# Minibinder against a DUF4258 domain-containing protein

The target was a DUF4258 domain-containing protein from Rhizobiales bacterium UBA3134.

Target sequence: MLTDPSPAAAPMSARQAEAFFRYLLASERLRLDFAGHARTRLGERALSANDVRTLLGEGRVMSSPRRVDGLGRSKYTLEGGIAGLDDAPPATARIVVLAAPRQPLVRVLTAMRVADRSSR

Starting binder sequence: FFNQFLDLVADQSFTPKQLVKLHDLFEEIEVAAKSDQKKKKELEKKVESNLKEFGVSESDIKKFMTLLESIN

Predicted complex (target, then binder):
């Protein structure tokens, strides 16, 4: 069983967080929570909760975490491929989440679609 | 220890079922480490057996076992 977070626990590195999110999805323990206006941003950008799950399971953590506060949570930016809108080819999306070691709760702070390389 | 375990898992290409099994065993080992060293050693052998079955190289298996043996 996953334990409660410790304020003194070291943050997960990008690589560690990727492995943890994949585990949370594989085990069906992942609990998503959406902060503030995050759901509105999902709708505005035509992103679904399933797209967020895809990024957590298959995306890359793009930056080293920064501890948000003394609660052991850190921000992680993930990028990865998601299904394209309507008949479009797969697209790239980015999410920012709060997560802590051993905690199944992952809070989505924002989400967006990322433009492809300039060859459009 | 958990973050170190994540590092070792991240180096491999485990299937979802393999991930769940390894994480469950890791949690059992952490519990056993506090009160039942005989059970801990039994669980460590179980992890080693599963890693061999999953096709993990012997050098990587040693890394997992070194970490698990260090848990108190």
């Amino acid at each position: 069983m996953l334990t409660d977070p410790s304020p003194a626990a070291a943050p997960m590195s990008a690589r560690q967080a990727e492995a943890f999110f994949r585990y949370l999805l594989a085990s069906e323990r992942l609990r998503l929570d959406f902060a503030g206006h995050a759901r509105t941003r999902l709708g505005e950008r035509a992103l679904s909760a399933n797209d967020v799950r895809t990024l957590l399971g298959e995306g890359r953590v793009m930056s080293s975490p920064r501890r948000v506060d003394g609660l052991g949570r850190s921000k992680y930016t993930l990028e990865g491929g998601i299904a394209g809108l309507d008949d479009a080819p797969p697209a790239t999306a980015r999410i920012v989440v709060l997560a802590a070691p051993r905690q199944p709760l992952v809070r989505v702070l924002t989400a967006m679609r990322v433009a492809d390389r300039s060859s459009r | 220890f958990f973050n170190q375990f994540l590092d070792l898992v991240a180096d491999q290409s485990f299937t979802p079922k393999q991930l769940v099994k390894l994480h469950d065993l890791f949690e059992e080992i952490e519990v056993a480490a506090k009160s039942d060293q005989k059970k801990k050693k039994e669980l460590e052998k179980k992890v080693e057996s599963n890693l061999k079955e999953f096709g993990v190289s012997e050098s990587d298996i040693k890394k997992f076992m070194t970490l698990l043996e260090s848990i108190n």

All structures and effects here were computed rather than measured, so real binding may differ.

## The two contact helices

The first variant combined Phe2Glu, Asn3Gln and Asp11Ser in binder helix 1 with His23Trp in helix 2. On the target, Phe2 had touched Phe20, Pro101 and Arg102, Asn3 had hydrogen-bonded to Gln16 and the Ala10 backbone, Asp11 had paired with Arg15, and His23 had met Tyr23. The set was expected to hurt greatly. No reliable complex emerged, possibly because an aromatic contact and a salt bridge were removed together.

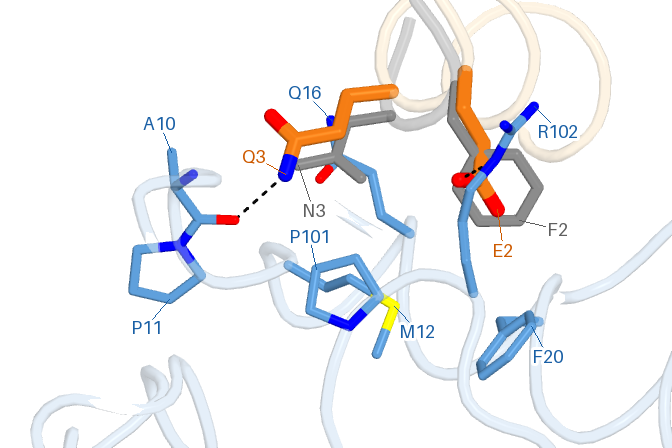
Binder edits Asn3Gln and Phe2Glu near target Gln16, Phe20 and Pro101, with old side chains gray, new ones orange and target residues blue. Each close-up shows one of several predicted models, with close polar atoms joined by dashes; the text counts only contacts that most of the models share.

Asn3Phe and Glu27Phe replaced the binder's hydrogen-bonding Asn3 and its helix 2 salt bridge to target Arg29. The pair was expected to help and became the best design so far. Phe3 spread across target Ala10, Pro11, Met12, Gln16 and Pro101, Phe27 met target Tyr23, and binder Asp24 gained a hydrogen bond to that tyrosine. Covering these largely nonpolar surfaces probably outweighed the lost polar bonds, though neither edit was tested alone.

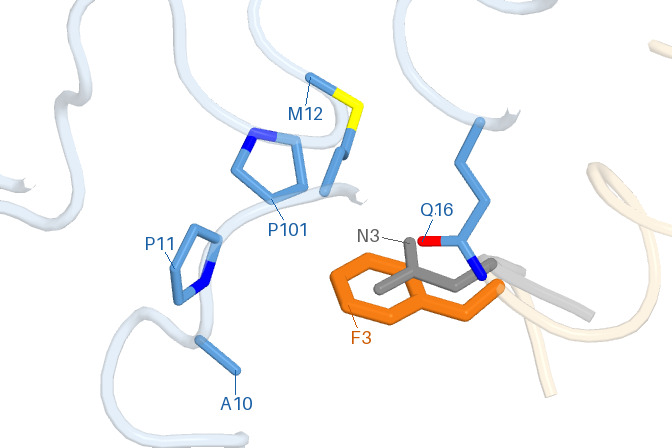
Asn3Phe beside target Ala10, Pro11, Met12, Gln16 and Pro101.

Phe3Leu and Phe27Asp exchanged both new rings, one against the target's loops and one against its Tyr23. Little change was expected, and the phenylalanines stayed. Leu3 held target Gln16 and Pro101, Asp27 grazed target Arg102, and binder Asp24 lost its hydrogen bond. The contacts did not explain why shedding so much cost so little.

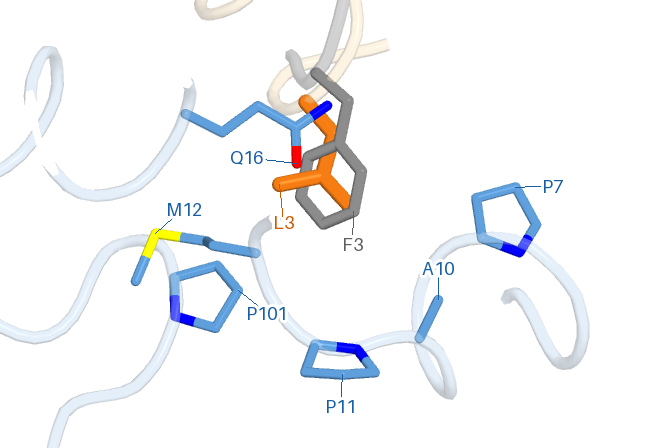
Phe3Leu among target Pro11, Met12, Gln16 and Pro101.

Phe3Ile altered the same loop-facing ring, while Ala10Leu enlarged a helix 1 residue lying against target Arg15. Together they were expected to hurt badly, and the binder could not be placed reliably. Isoleucine branches close to the backbone and may have fitted poorly, or leucine may have crowded the target helix.

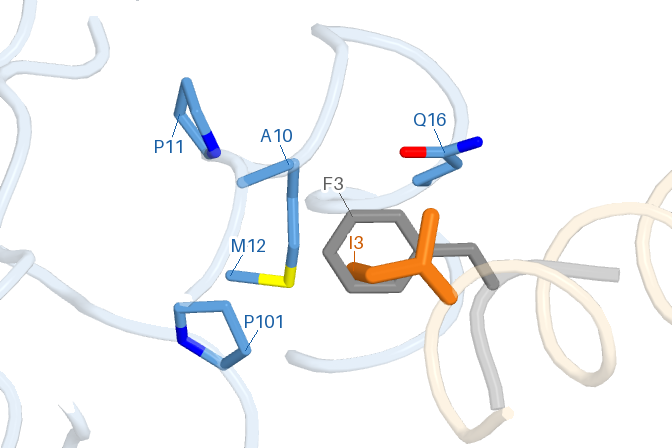
Phe3Ile with target Ala10, Met12, Gln16 and Pro101.

## The binder's N-terminus and helix 2

Phe1His changed a terminal binder residue with no lasting target contact, and Pro16Lys changed one early in helix 2 that only brushed target Ala26. This variant was expected to help, and both edits were kept. His1 stayed free, Lys16 settled against Ala26, and binder Phe3 gained a backbone hydrogen bond to target Gln16. Lysine's longer reach, or one less exposed hydrophobic ring, may have contributed.

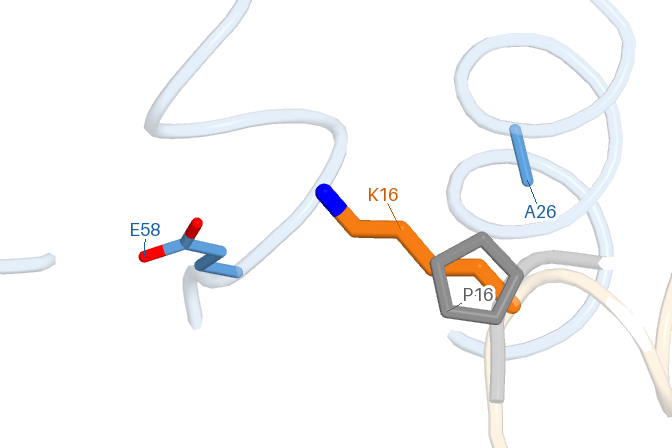
Pro16Lys near target Ala26 and Glu58.

Asp7Gly, Val9Ile, Asp11Glu and Val20Tyr came next. Binder Asp7 had hydrogen-bonded to target Gln16, Val9 had no stable partner, Asp11 had paired with target Arg15, and Val20 had rested on target Ala26 and Ser27. The edits were expected to hurt severely, leaving no dependable binding mode. Glycine can destabilize a helix, and tyrosine may have been too large for valine's place.

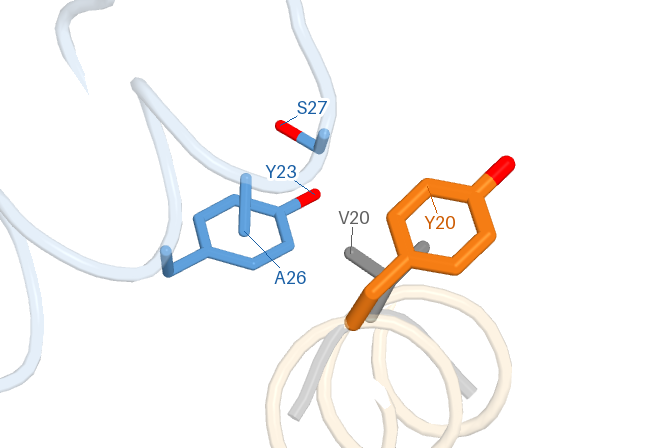
Val20Tyr beside target Tyr23, Ala26 and Ser27.

Phe2Trp and Phe3Ser changed the binder rings flanking target Pro101. With them came Leu19Met and Phe26Leu, at helix 2 residues that lightly touched target Arg22 and Tyr23, and Arg102, respectively. This combination was expected to hurt greatly. Its placement was uncertain, perhaps because one ring grew while its neighbor gave up nearly all its nonpolar surface.

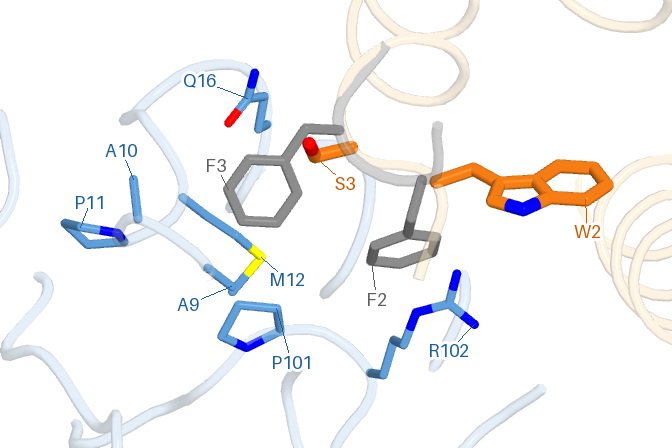
Phe2Trp and Phe3Ser, laid onto the earlier design's pose, near target Met12, Pro101 and Arg102.

Leu19Phe enlarged the binder residue skimming target Arg22 and Tyr23, and Asp24Glu lengthened the acid bonded to target Tyr23 and Arg29. The pair was expected to hurt markedly. Phe19 lay against target Ala19, Arg22 and Tyr23, and Glu24 kept the salt bridge, but the hydrogen bonds to Tyr23 and from binder Phe3 to target Gln16 disappeared. The added bulk may have nudged the binder out of position.

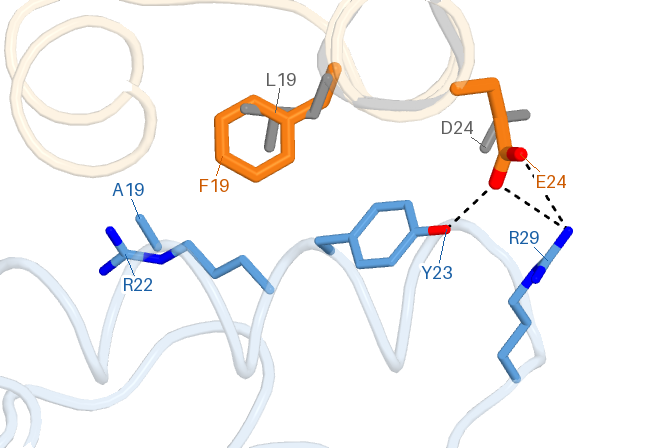
Leu19Phe and Asp24Glu with target Ala19, Arg22, Tyr23 and Arg29.

## Around target Phe20, Tyr23 and Arg29

Phe2Gln and Leu6Gln made polar the binder residues covering target Phe20. They came with Val9Leu, away from the target, and Asp24Trp, at the partner of target Tyr23 and Arg29. The variant was expected to hurt heavily and gave no trustworthy complex. Glutamine probably covered Phe20 poorly, and tryptophan could not supply the charge for a salt bridge.

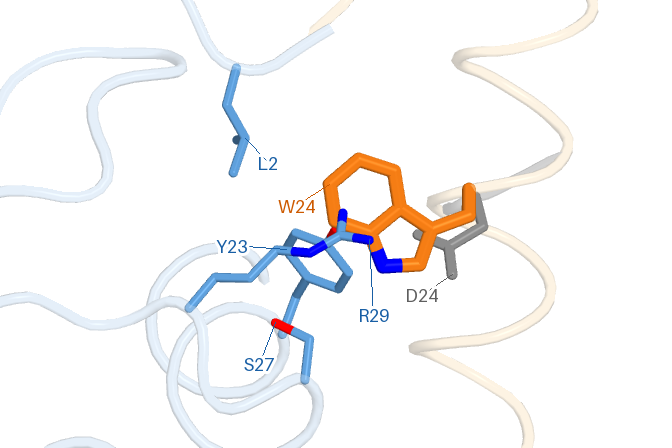
Asp24Trp, laid onto the earlier design's pose, near target Tyr23, Ser27 and Arg29.

Leu6Met, Ala10Ile, Asp24Ser and Glu30Leu spanned both helices. On the target, Leu6 had touched Gln16, Ala19 and Phe20, and Ala10 had grazed Arg15 and Ala19. Binder Asp24 had held target Tyr23 and Arg29, and Glu30 had held target Arg102 and the Met1 backbone. These edits were expected to hurt a great deal. The binder docked differently, with Met6 on target Phe20 and Tyr23, Ile10 on target Ala19 and Phe20, and Ser24 and Leu30 disengaged. Losing both acids plausibly released helix 2.

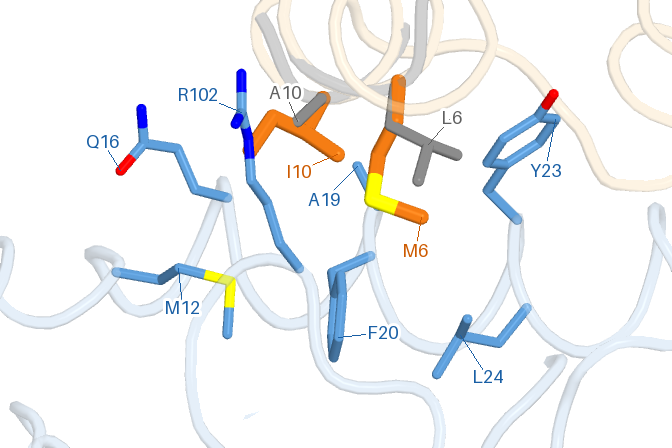
Leu6Met and Ala10Ile near target Ala19, Phe20 and Tyr23, with the old binder laid onto the new pose.

Phe3Leu returned with Phe27Trp, which enlarged the binder ring now touching target Met1 and Tyr23. The pair was expected to hurt. Leu3 no longer reached target Pro11 or Met12, Trp27 found no stable partner, and binder Asp24 lost its bond to Tyr23. Since leucine had been tolerated alongside Asp27, tryptophan's fit was a suspect, although the background had also changed.

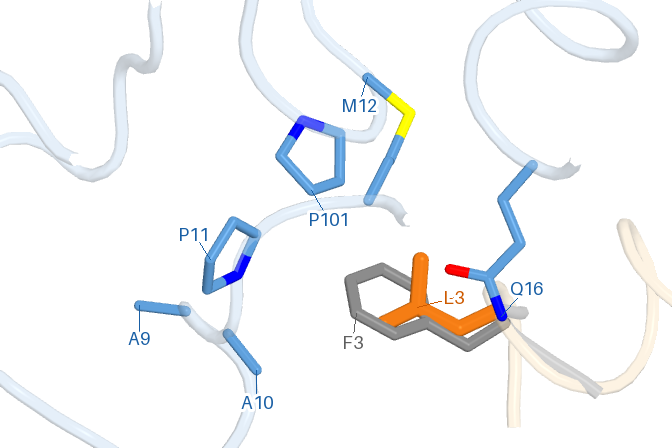
Phe3Leu beside target Ala10, Pro11, Met12 and Gln16.

Val9Thr changed a binder residue without a regular partner, and Asp24Leu removed the acid bridging target Tyr23 and Arg29. They were expected to hurt sharply, and no convincing arrangement was found. Leucine can make neither of aspartate's polar bonds, which seemed the likelier cause, though threonine might also have unsettled helix 1.

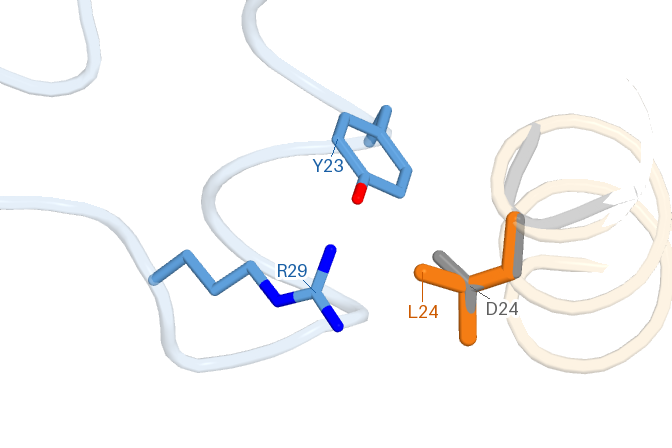
Asp24Leu, laid onto the earlier design's pose, with target Tyr23 and Arg29.

## Helix 1 along target Arg15 and Gln16

Phe3Leu was then paired with Ala10Lys, replacing the binder's loop-facing ring and the small residue brushing target Arg15 and Ala19. This was expected to hurt. Leu3 kept most of the ring's contacts but missed target Pro11, while Lys10 lay against Arg15. Placing two positive charges together may have been unfavorable.

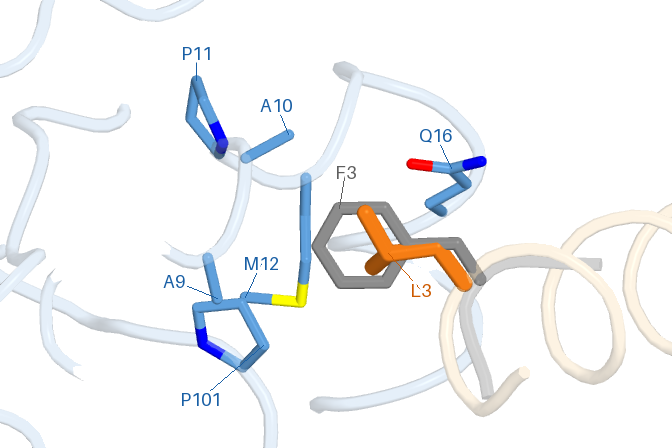
Phe3Leu near target Ala10, Met12, Gln16 and Pro101.

Phe3Tyr, Leu6Met and Ala10Leu altered the binder face running along target Arg15, Gln16, Ala19 and Phe20, while Phe26Trp changed a marginal contact with target Arg102. The four were expected to hurt greatly, and the binder's position became unreliable. Each side chain grew longer or bulkier, so crowding was a reasonable explanation.

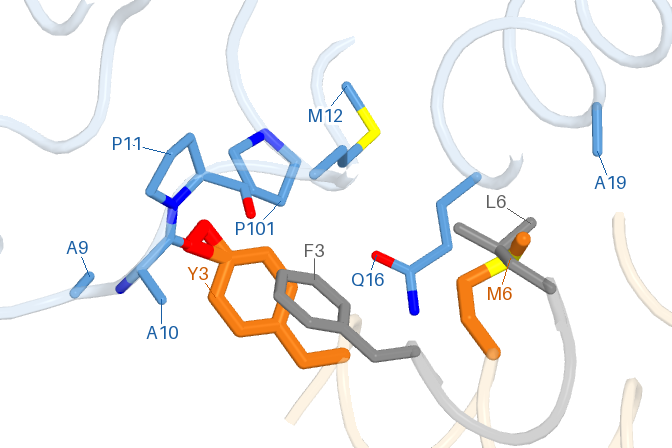
Phe3Tyr and Leu6Met with target Met12, Gln16, Ala19 and Pro101.

Phe3Ile, Val9Trp, Asp11Gln and Asp24Val replaced the binder's loop-facing ring, a noncontacting valine, and the acids paired with target Arg15 and Arg29. The outcome was expected to hurt severely. No credible complex formed, perhaps because both neutral replacements left target arginines without their countercharges.

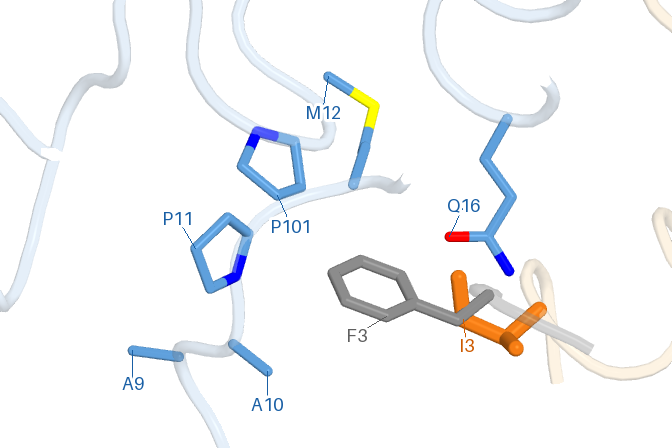
Phe3Ile among target Pro11, Met12, Gln16 and Pro101.

## The surface beside target Tyr23

His23Leu changed a binder residue resting on target Tyr23. It came with Thr15Asn in a loop and Lys39Arg and Lys45Gly in helix 3, none at a lasting target contact. The set was expected to help and became the best design so far. Leu23 kept the tyrosine contact and binder Leu19 closed against the same ring, while binder Leu6 left target Ala19. A more hydrophobic surround may have suited Tyr23, but the other edits, still out of contact, could have acted through the fold.

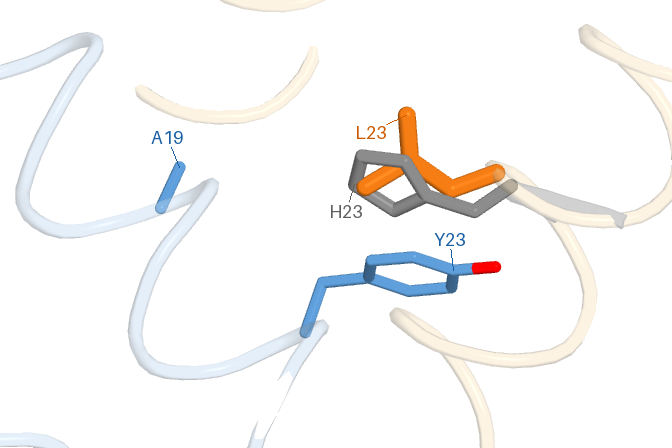
His23Leu beside target Ala19 and Tyr23.

Leu6Phe enlarged the binder residue on target Gln16 and Phe20, and Phe27His made the ring on target Met1, Leu2 and Tyr23 more polar. The two were expected to hurt badly, with no dependable placement. As even aspartate had been tolerated at binder position 27 in an earlier design, crowding at position 6 seemed more likely.

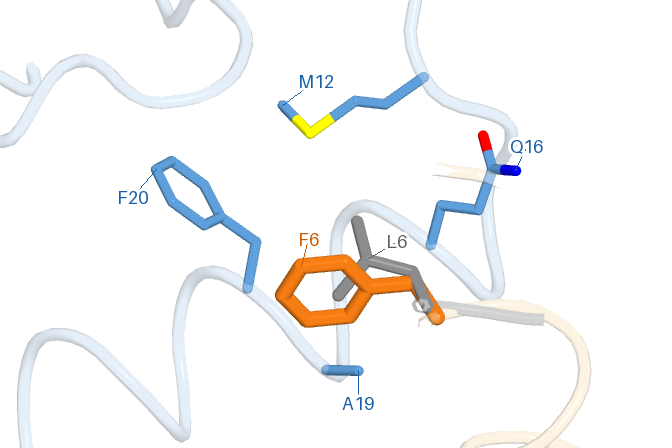
Leu6Phe near target Met12, Gln16, Ala19 and Phe20.

Phe3Gln and Leu23Phe replaced the binder's loop-facing ring and its leucine on target Tyr23. They were expected to make little difference and were not kept. Gln3 retained target Pro101 and added a hydrogen bond to target Gln16, and binder Leu6 reached target Met12. Phe23 stayed on Tyr23, but binder Leu19 loosened from it. Gains and losses may have roughly cancelled.

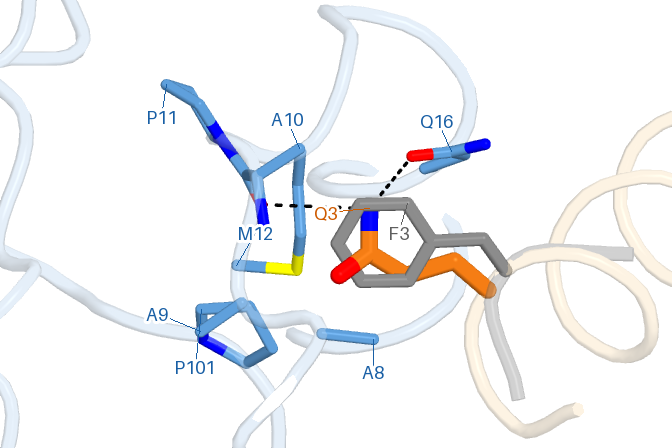
Phe3Gln with target Pro11, Met12, Gln16 and Pro101.

Leu19Phe enlarged the binder residue against target Arg22 and Tyr23, while Phe27Ala removed the ring on target Met1, Leu2 and Tyr23. This pair was expected to hurt greatly. Phe19 added target Ala19, but Ala27 retained only Met1. Binder Leu6, Ala10 and Glu30 lost contacts with target Phe20, Arg15 and the Met1 backbone, respectively. These distant losses again suggested that a ring at position 19 displaced the binder.

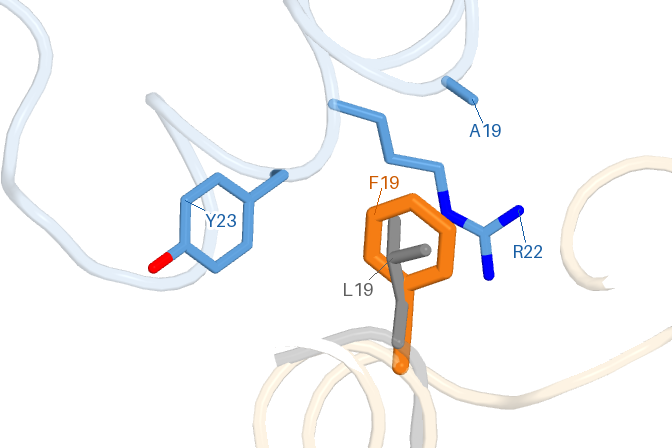
Leu19Phe beside target Ala19, Arg22 and Tyr23.

## What the target wants

The best design overall carried Phe1His, Asn3Phe, Thr15Asn, Pro16Lys, His23Leu, Glu27Phe, Lys39Arg and Lys45Gly. It was predicted to be far better than the start, with a confidently modelled interface.

Final binder sequence: HFFQFLDLVADQSFNKKQLVKLLDLFFEIEVAAKSDQKRKKELEGKVESNLKEFGVSESDIKKFMTLLESIN

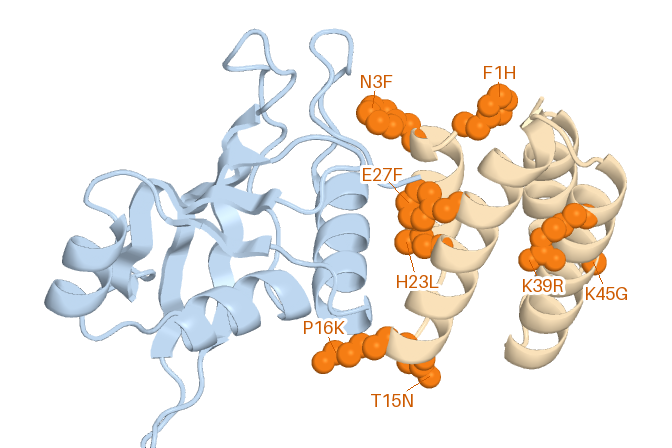
The whole final complex, with the target pale blue, the binder pale orange and side chains that differ from the start as orange spheres.

On binder helix 1, the predictions favored Phe2 and Leu6 over target Phe20, a small Ala10 beside target Arg15, and Phe3 against the target's Pro11 and Pro101 loops. Leucine or glutamine could stand in at position 3 in some combinations. On helix 2, they favored Leu19, Leu23 and Phe27 around target Tyr23, with Lys16 and Val20 at target Ala26. Binder acids supplied the main polar contacts: Asp7 to target Gln16, Asp11 to Arg15, Asp24 to Tyr23 and Arg29, and Glu30 to Arg102 and the Met1 backbone.

The predictions disfavored replacing binder Phe2, Leu6, Asp11 or Asp24, enlarging Ala10, and putting phenylalanine at position 19. Every such variant fared worse, although edits always came in groups, so individual effects remained inferences.